# Substitutions in a minibinder against a histidine kinase

The target is a histidine kinase from Eubacteriales, possibly a single domain of it. The site spans several helices, a neighbouring strand and nearby loops.

Target sequence: MFEVSKANSGDIRLDIVDVDIVSLINQTLFELAPQIEKSGLTFKTDFEKEKMIMRLDAHKTYRIIENLFNNAIKYSIPNTRVYVKVTEDERTMEFSVRNISSEEITFDPNDLVERFVRGDKSRNSEGSGLGLAISKGFTEAQDGKLSIETDGDYFKVTVKFKK

The starting design is a 92-residue helical minibinder: HSSSSSSDSKSGSKDIMSKKAQRRLLKARNKFFKELLKVLAEGEDEESIKEVLVEFVKEAMKLYKEFKKKGGIDKKDFRRAFMKAFIEFINS

In silico complex, binder last:
């Protein structure tokens, strides 16, 4: 199926280096710690290994992680847990973020217009469906796959890269 | 036995009746992502990203108003179809 995204994501330029995905996730958690504390959420991590070296663009991969965490921070029901998991098999590495979401906020057209029309930039504007779309673009540019799984208020985003 | 609960054809009819809306929504979604990727390839300019998103939202709102006016879909059902189309796109 030729979708528009597949045809265009190859135009995104990459700077591929050795990236420890676990370190990058932990760095992002550290940088978002004030927002996480304010949100009342508890981030729980489950890393299959303590170090996971991948050939990736560090900046774009950081943006993916940041967008997923910001989405969870903004749309999780307060006082719940967000689960961050890194696993691998022989061929792939998988990173996921799972939360309990107030399901209707990820891509509400009216809310998006209100936010952008007001021009309020005191917060990062990337906690919406926009952040997920950007993350899909950066993931596919790196020959990865991003997927969403929902079931009621359950919300899980998985990013998979080939080793 | 012809119980009304077994005639989920209303739910199936609703899917069929919104098929044109779904197709137009998918077209708008594909255009949005195409334009978003161009902006990301050009350097992630936040104002350009916002403009792409605003255009997509305007088209989605226009589509909703057209189909609500025809009595074919309410706001909650439209949002559900929108989210379904978005999730399907992400997963594709």
């Amino acid at each position: 199926m030729f979708e528009v995204s597949k045809a265009n994501s190859g135009d995104i330029r990459l700077d591929i280096v050795d990236v420890d995905i676990v370190s990058l996730i932990n760095q992002t958690l550290f940088e978002l710690a004030p927002q996480i504390e304010k949100s009342g959420l508890t981030f729980k991590t489950d890393f299959e290994k303590e170090k996971m070296i991948m050939r990736l663009d560090a900046h774009k991969t950081y943006r993916i992680i940041e967008n997923l965490f910001n989405n969870a921070i903004k749309y999780s029901i307060p006082n719940t847990r967000v689960y961050v998991k890194v696993t691998e098999d022989e061929r792939t590495m998988e990173f996921s973020v799972r939360n309990i979401s107030s399901e209707e906020i990820t891509f509400d057209p009216n809310d998006l217009v209100e936010r952008f029309v007001r021009g309020d930039k005191s917060r990062n504007s990337e906690g919406s469906g926009l952040g997920l779309a950007i993350s899909k673009g950066f993931t596919e540019a790196q020959d990865g796959k991003l997927s969403i799984e929902t079931d009621g208020d359950y919300f899980k985003v998985t990013v998979k890269f080939k080793k | 036995h012809s119980s009304s609960s077994s005639s989920d054809s209303k739910s199936g009819s609703k899917d069929i009746m919104s098929k044109k809306a779904q197709r137009r929504l998918l077209k708008a979604r594909n255009k949005f992502f195409k334009e978003l990727l161009k902006v990301l390839a050009e350097g992630e300019d936040e104002e350009s990203i916002k403009e792409v998103l605003v255009e997509f939202v305007k088209e989605a709102m226009k589509l909703y108003k057209e189909f609500k006016k025809k009595g074919g879909i309410d706001k909650k059902d439209f949002r559900r179809a929108f989210m379904k189309a978005f999730i399907e796109f992400i997963n594709s």

All structures and binding effects here come from computation, not measurement. Each variant makes one substitution in the binder and is compared with the best design so far.

## F56I

Q: Would F56I help or hurt the interaction with the target?

A: It is predicted to hurt badly. In binder helix 2, F56 rests against target F107; with isoleucine, no reliable pose emerges. The shorter, branched side chain probably cannot replace the ring's packing.

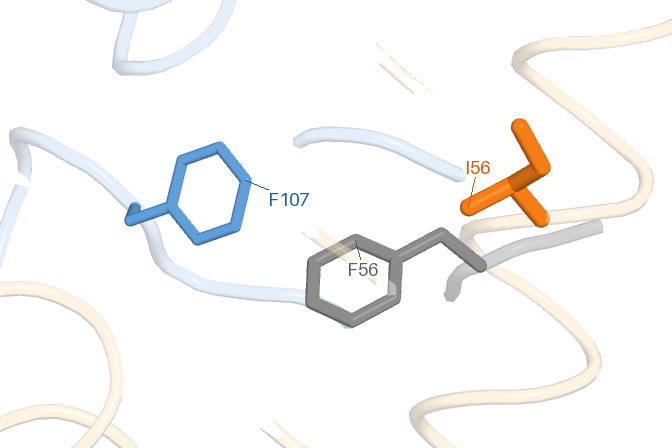
F56I laid onto the earlier design's pose near target F107, with the old side chain gray, the new one orange and target residues blue. In every panel, a dashed line is a polar contact in that particular model; the description keeps to bonds found in a majority of the models.

## K65L

Q: Would K65L disrupt binding?

A: No, modelled binding looks undisturbed. Neither side chain at this helix 2 position keeps contact with the target, and binder F33 reaching target G137 brings no clear benefit.

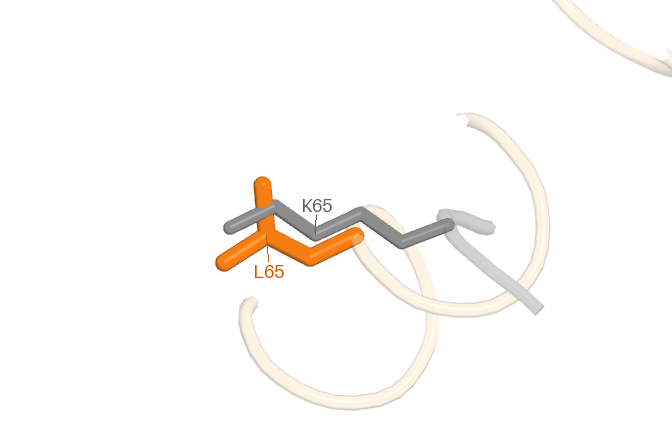
K65L, with no target residue close enough to draw.

## N91F

Q: Is N91F likely to strengthen binding?

A: No, it is probably neutral. At the end of helix 3, N91 hydrogen-bonds with target K145 and I148. Phenylalanine instead leans on target I105, I148 and T150, and the pose shifts. Nonpolar packing may offset the lost bonds.

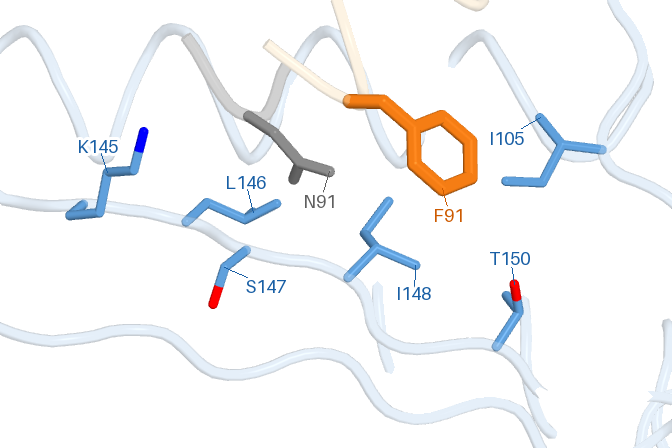
N91F beside target I105, K145, S147, I148 and T150.

## F86L

Q: Could you tell me whether the F86L variant loses or gains affinity?

A: It loses predicted affinity. F86, in helix 3, nestles against target F107, G129 and L132. Leucine leaves the pose uncertain, perhaps because it underfills that space.

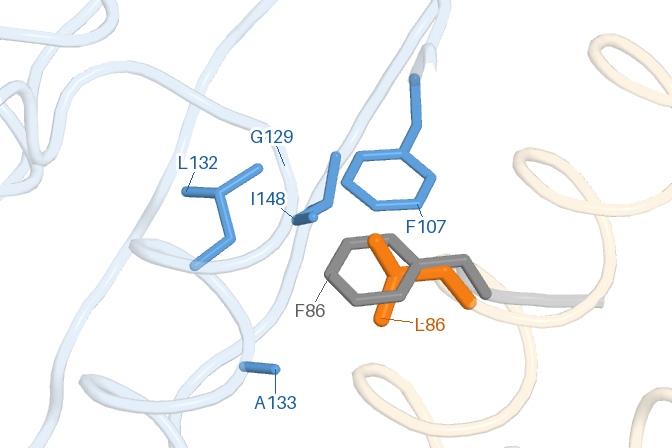
F86L among target F107, G129 and L132.

## F89W

Q: Does F89W make this binder stickier?

A: No, it is modelled as about equally sticky. Tryptophan keeps this helix 3 residue's packing and backbone hydrogen bond with target K136, and also touches target A133. The larger ring seems merely tolerated.

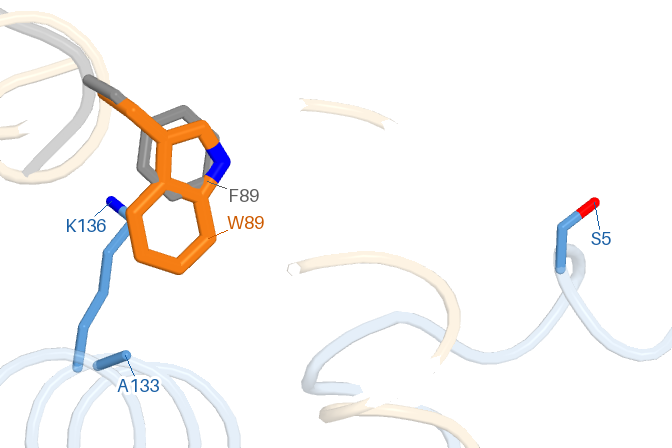
F89W near target A133 and K136.

## F82Y

Q: Would F82Y help or hurt?

A: Neither, really, by prediction. Both rings pack from helix 3 against target F107, so the added hydroxyl appears to change little.

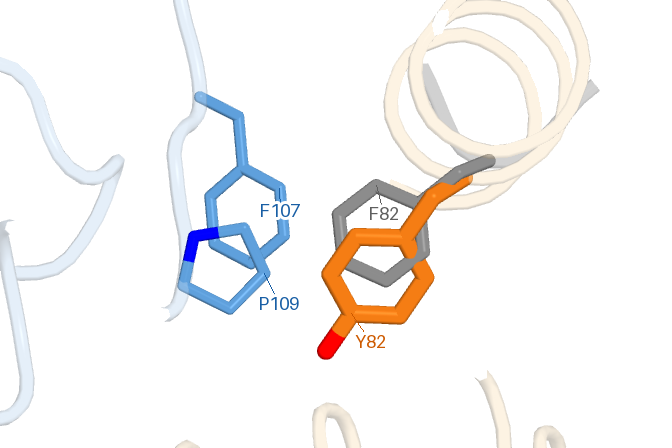
F82Y beside target F107 and P109.

## F32L

Q: Would F32L disrupt binding?

A: Yes, predicted binding suffers. F32, in helix 1, lies against target L130, whereas the leucine variant finds no dependable pose. Hydrophobicity alone apparently falls short here.

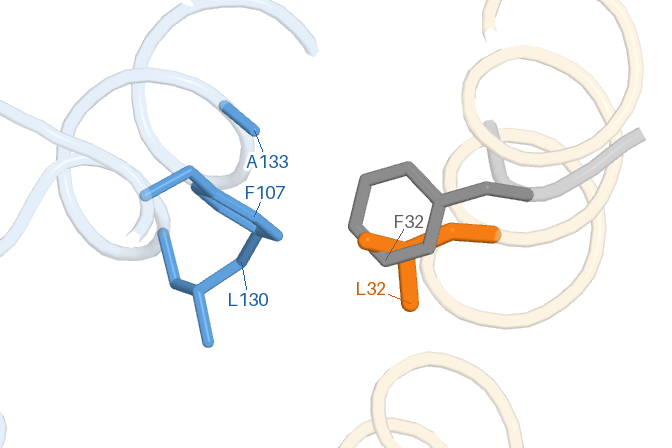
F32L near target F107, L130 and A133.

## R79E

Q: Is R79E likely to strengthen binding?

A: No, it is probably neutral. In helix 3, R79 forms a salt bridge with target D108, and glutamate puts a like charge there instead. That this goes unpunished suggests the bridge contributes little.

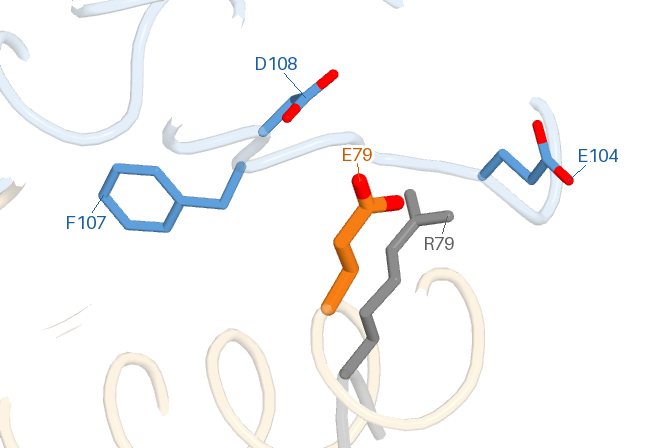
R79E near target E104, F107 and D108.

## A41V

Q: Does the A41V variant lose or gain affinity?

A: It is expected to lose affinity. A41, in helix 1, sits against target D11 and I12. With valine the placement becomes doubtful, plausibly because its branches crowd a tight fit.

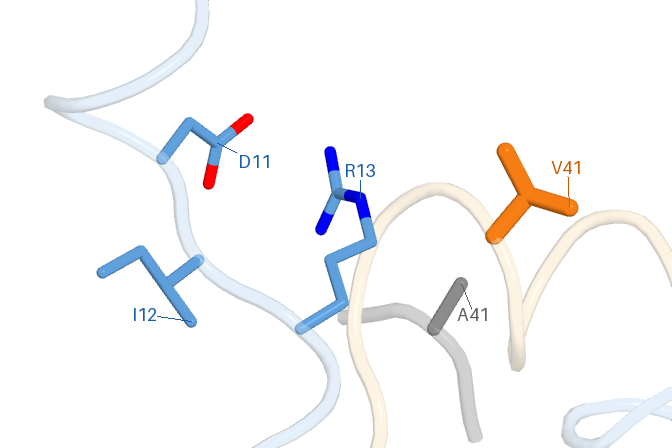
A41V against target D11, I12 and R13.

## A60V

Q: Does A60V make this binder stickier?

A: Yes, it is predicted to be stickier, and it becomes the best design so far. Neither side chain at this helix 2 position steadily touches the target, but the pose shifts. Binder I49 and K50 reach target I134 and V117 respectively, while binder F33 and L36 lose some packing. The effect may be indirect, through how the helices fit together.

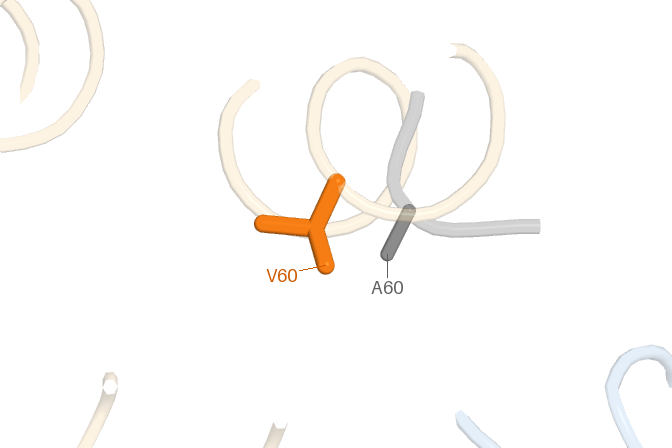
A60V, with no target residue near enough to show.

## K50Q

Q: With A60V in place, would K50Q help or hurt?

A: Neither, in the model. K50, in helix 2, now lies along target V117, R118 and L130, and glutamine lets go of them. Those contacts seem dispensable, or are offset by changes elsewhere.

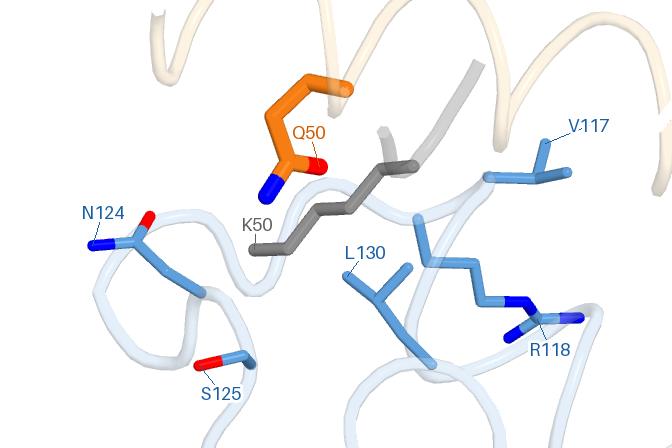
K50Q near target V117, R118 and L130.

## F82H

Q: Would F82H disrupt binding?

A: No, it greatly enhances predicted binding and is carried forward with A60V. In the current pose F82 presses on target L112 and F116, whereas histidine only grazes target F107 and P109. The pose shifts again: binder L36 regains target L130 and I134, and binder L37 meets target S9. Since the larger tyrosine was neutral, albeit before A60V, a smaller ring may let helix 1 settle better.

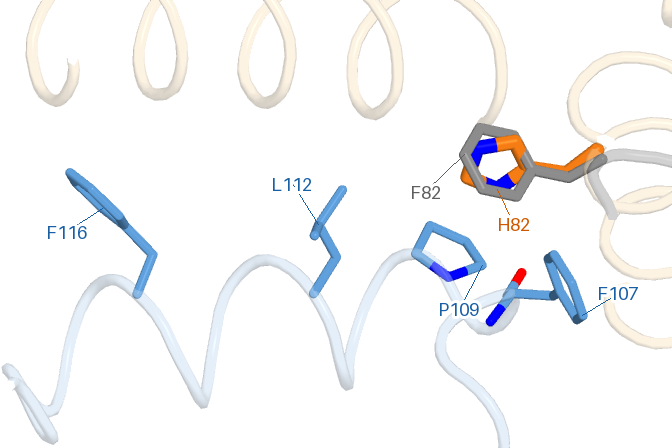
F82H among target F107, P109, L112 and F116.

## F32M

Q: Is F32M likely to strengthen binding?

A: No, it probably weakens it greatly. F32 now just brushes target L130 and A133, and methionine makes no lasting contact. So small a change hardly explains the loss. As leucine also fared worse, the ring may support the binder's own structure.

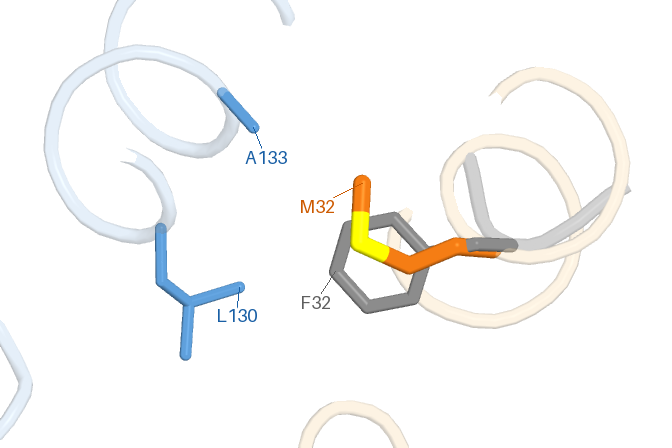
F32M near target L130 and A133.

## F33T

Q: Could you tell me whether F33T loses or gains affinity?

A: It loses a great deal of predicted affinity. F33, in helix 1, covers target K136 and G137; threonine yields no trustworthy pose. Glycine leaves a flat patch that probably suits a ring better than a small polar group.

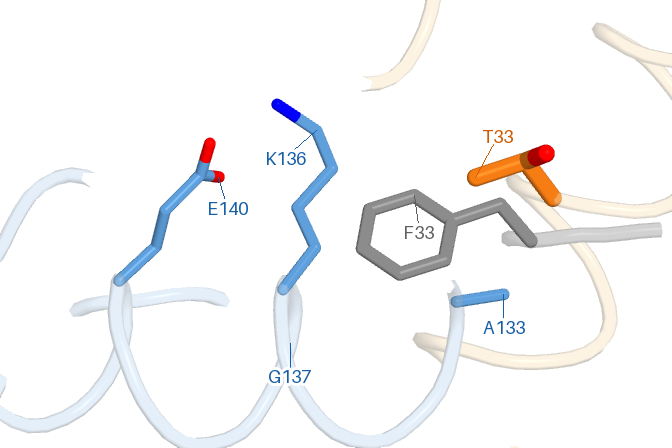
F33T beside target A133, K136, G137 and E140.

## E44N

Q: Does E44N make this binder stickier?

A: No, it is modelled as far less sticky. From the loop after helix 1, E44 forms a salt bridge with target R63 and packs against target F138. Shorter, uncharged asparagine scarcely reaches either, suggesting that charge, length or both matter.

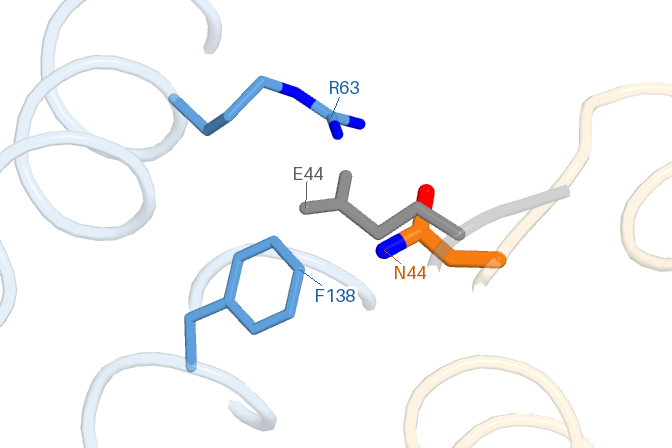
E44N near target R63 and F138.

## S92Y

Q: Would S92Y help or hurt?

A: It is expected to hurt severely. The binder's terminal S92 makes backbone hydrogen bonds with target K136 and K145. Tyrosine keeps only the latter, and binder F89 also loses its bond to target K136. The bulky ring may displace the chain's end.

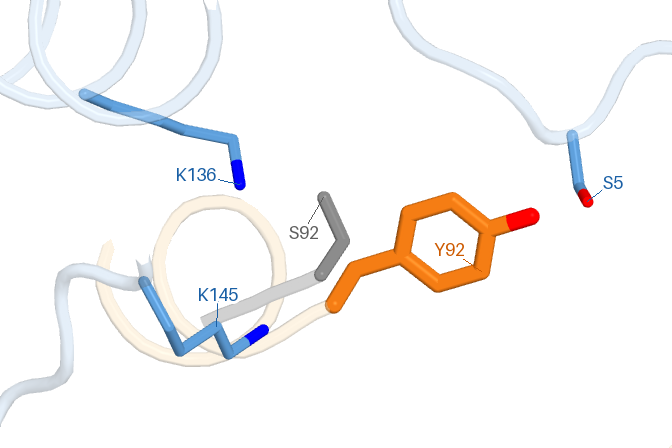
S92Y near target S5, K136 and K145.

## L36F

Q: Would L36F disrupt binding?

A: Yes, predicted binding is heavily disrupted. Phenylalanine touches the same target residues from helix 1 as leucine does, L130, A133 and I134, but binder F33 loses target G137. The contacts explain little, though extra bulk may spoil a snug fit.

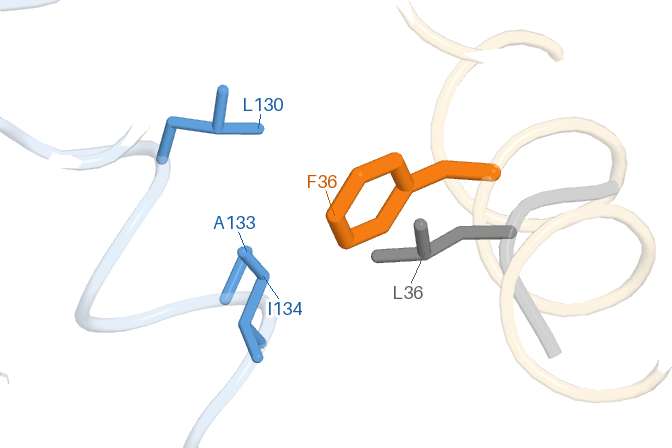
L36F against target L130, A133 and I134.

## E44I

Q: Is E44I likely to strengthen binding?

A: No, it probably weakens it sharply. Isoleucine cannot reproduce the salt bridge to target R63, and no convincing pose remains. As with asparagine, losing the charge is a plausible cause.

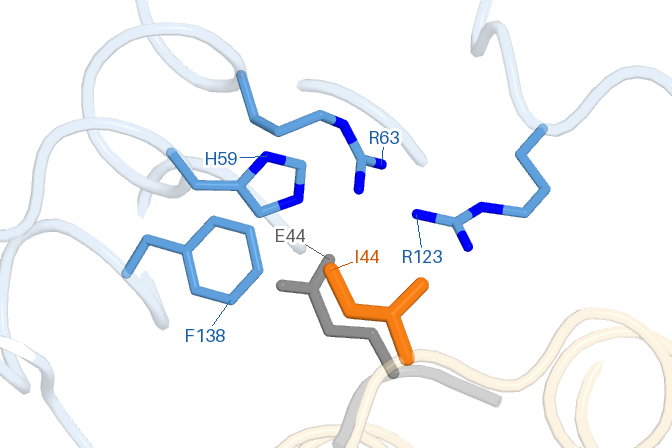
E44I near target H59, R63, R123 and F138.

## What this target wants

The best design overall carries A60V and F82H. It has a confidently modelled interface and is predicted to bind far better than the start.

Final sequence: HSSSSSSDSKSGSKDIMSKKAQRRLLKARNKFFKELLKVLAEGEDEESIKEVLVEFVKEVMKLYKEFKKKGGIDKKDFRRAHMKAFIEFINS

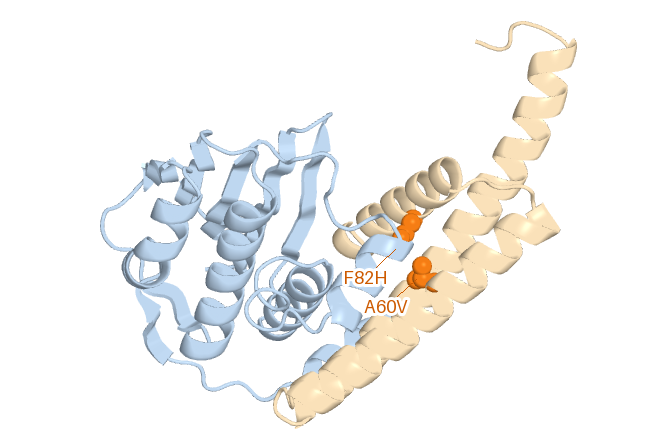
The final complex, target pale blue and binder pale orange, with side chains that differ from the start as orange spheres.

The predictions favor a largely hydrophobic face with closely matched shapes. On the binder, that means aromatic F33 over target K136 and G137, leucine at 36 against target L130, A133 and I134, small A41 by target D11 and I12, and aromatic F86 against target G129 and L132. Phenylalanine is also preferred at binder 32 and 56, although neither makes firm target contact in the final model.

Among polar contacts, they favor binder E44 paired with target R63, and a small terminal S92 whose backbone bonds to target K136 and K145. Binder V60 and H82 appear to help by adjusting the pose, while positions 50, 65, 79, 89 and 91 tolerate the substitutions tried.

The predictions argue against replacing the rings at binder 32, 33, 56 or 86 with nonaromatic side chains, adding bulk at 36, 41 or 92, and removing the charge at 44.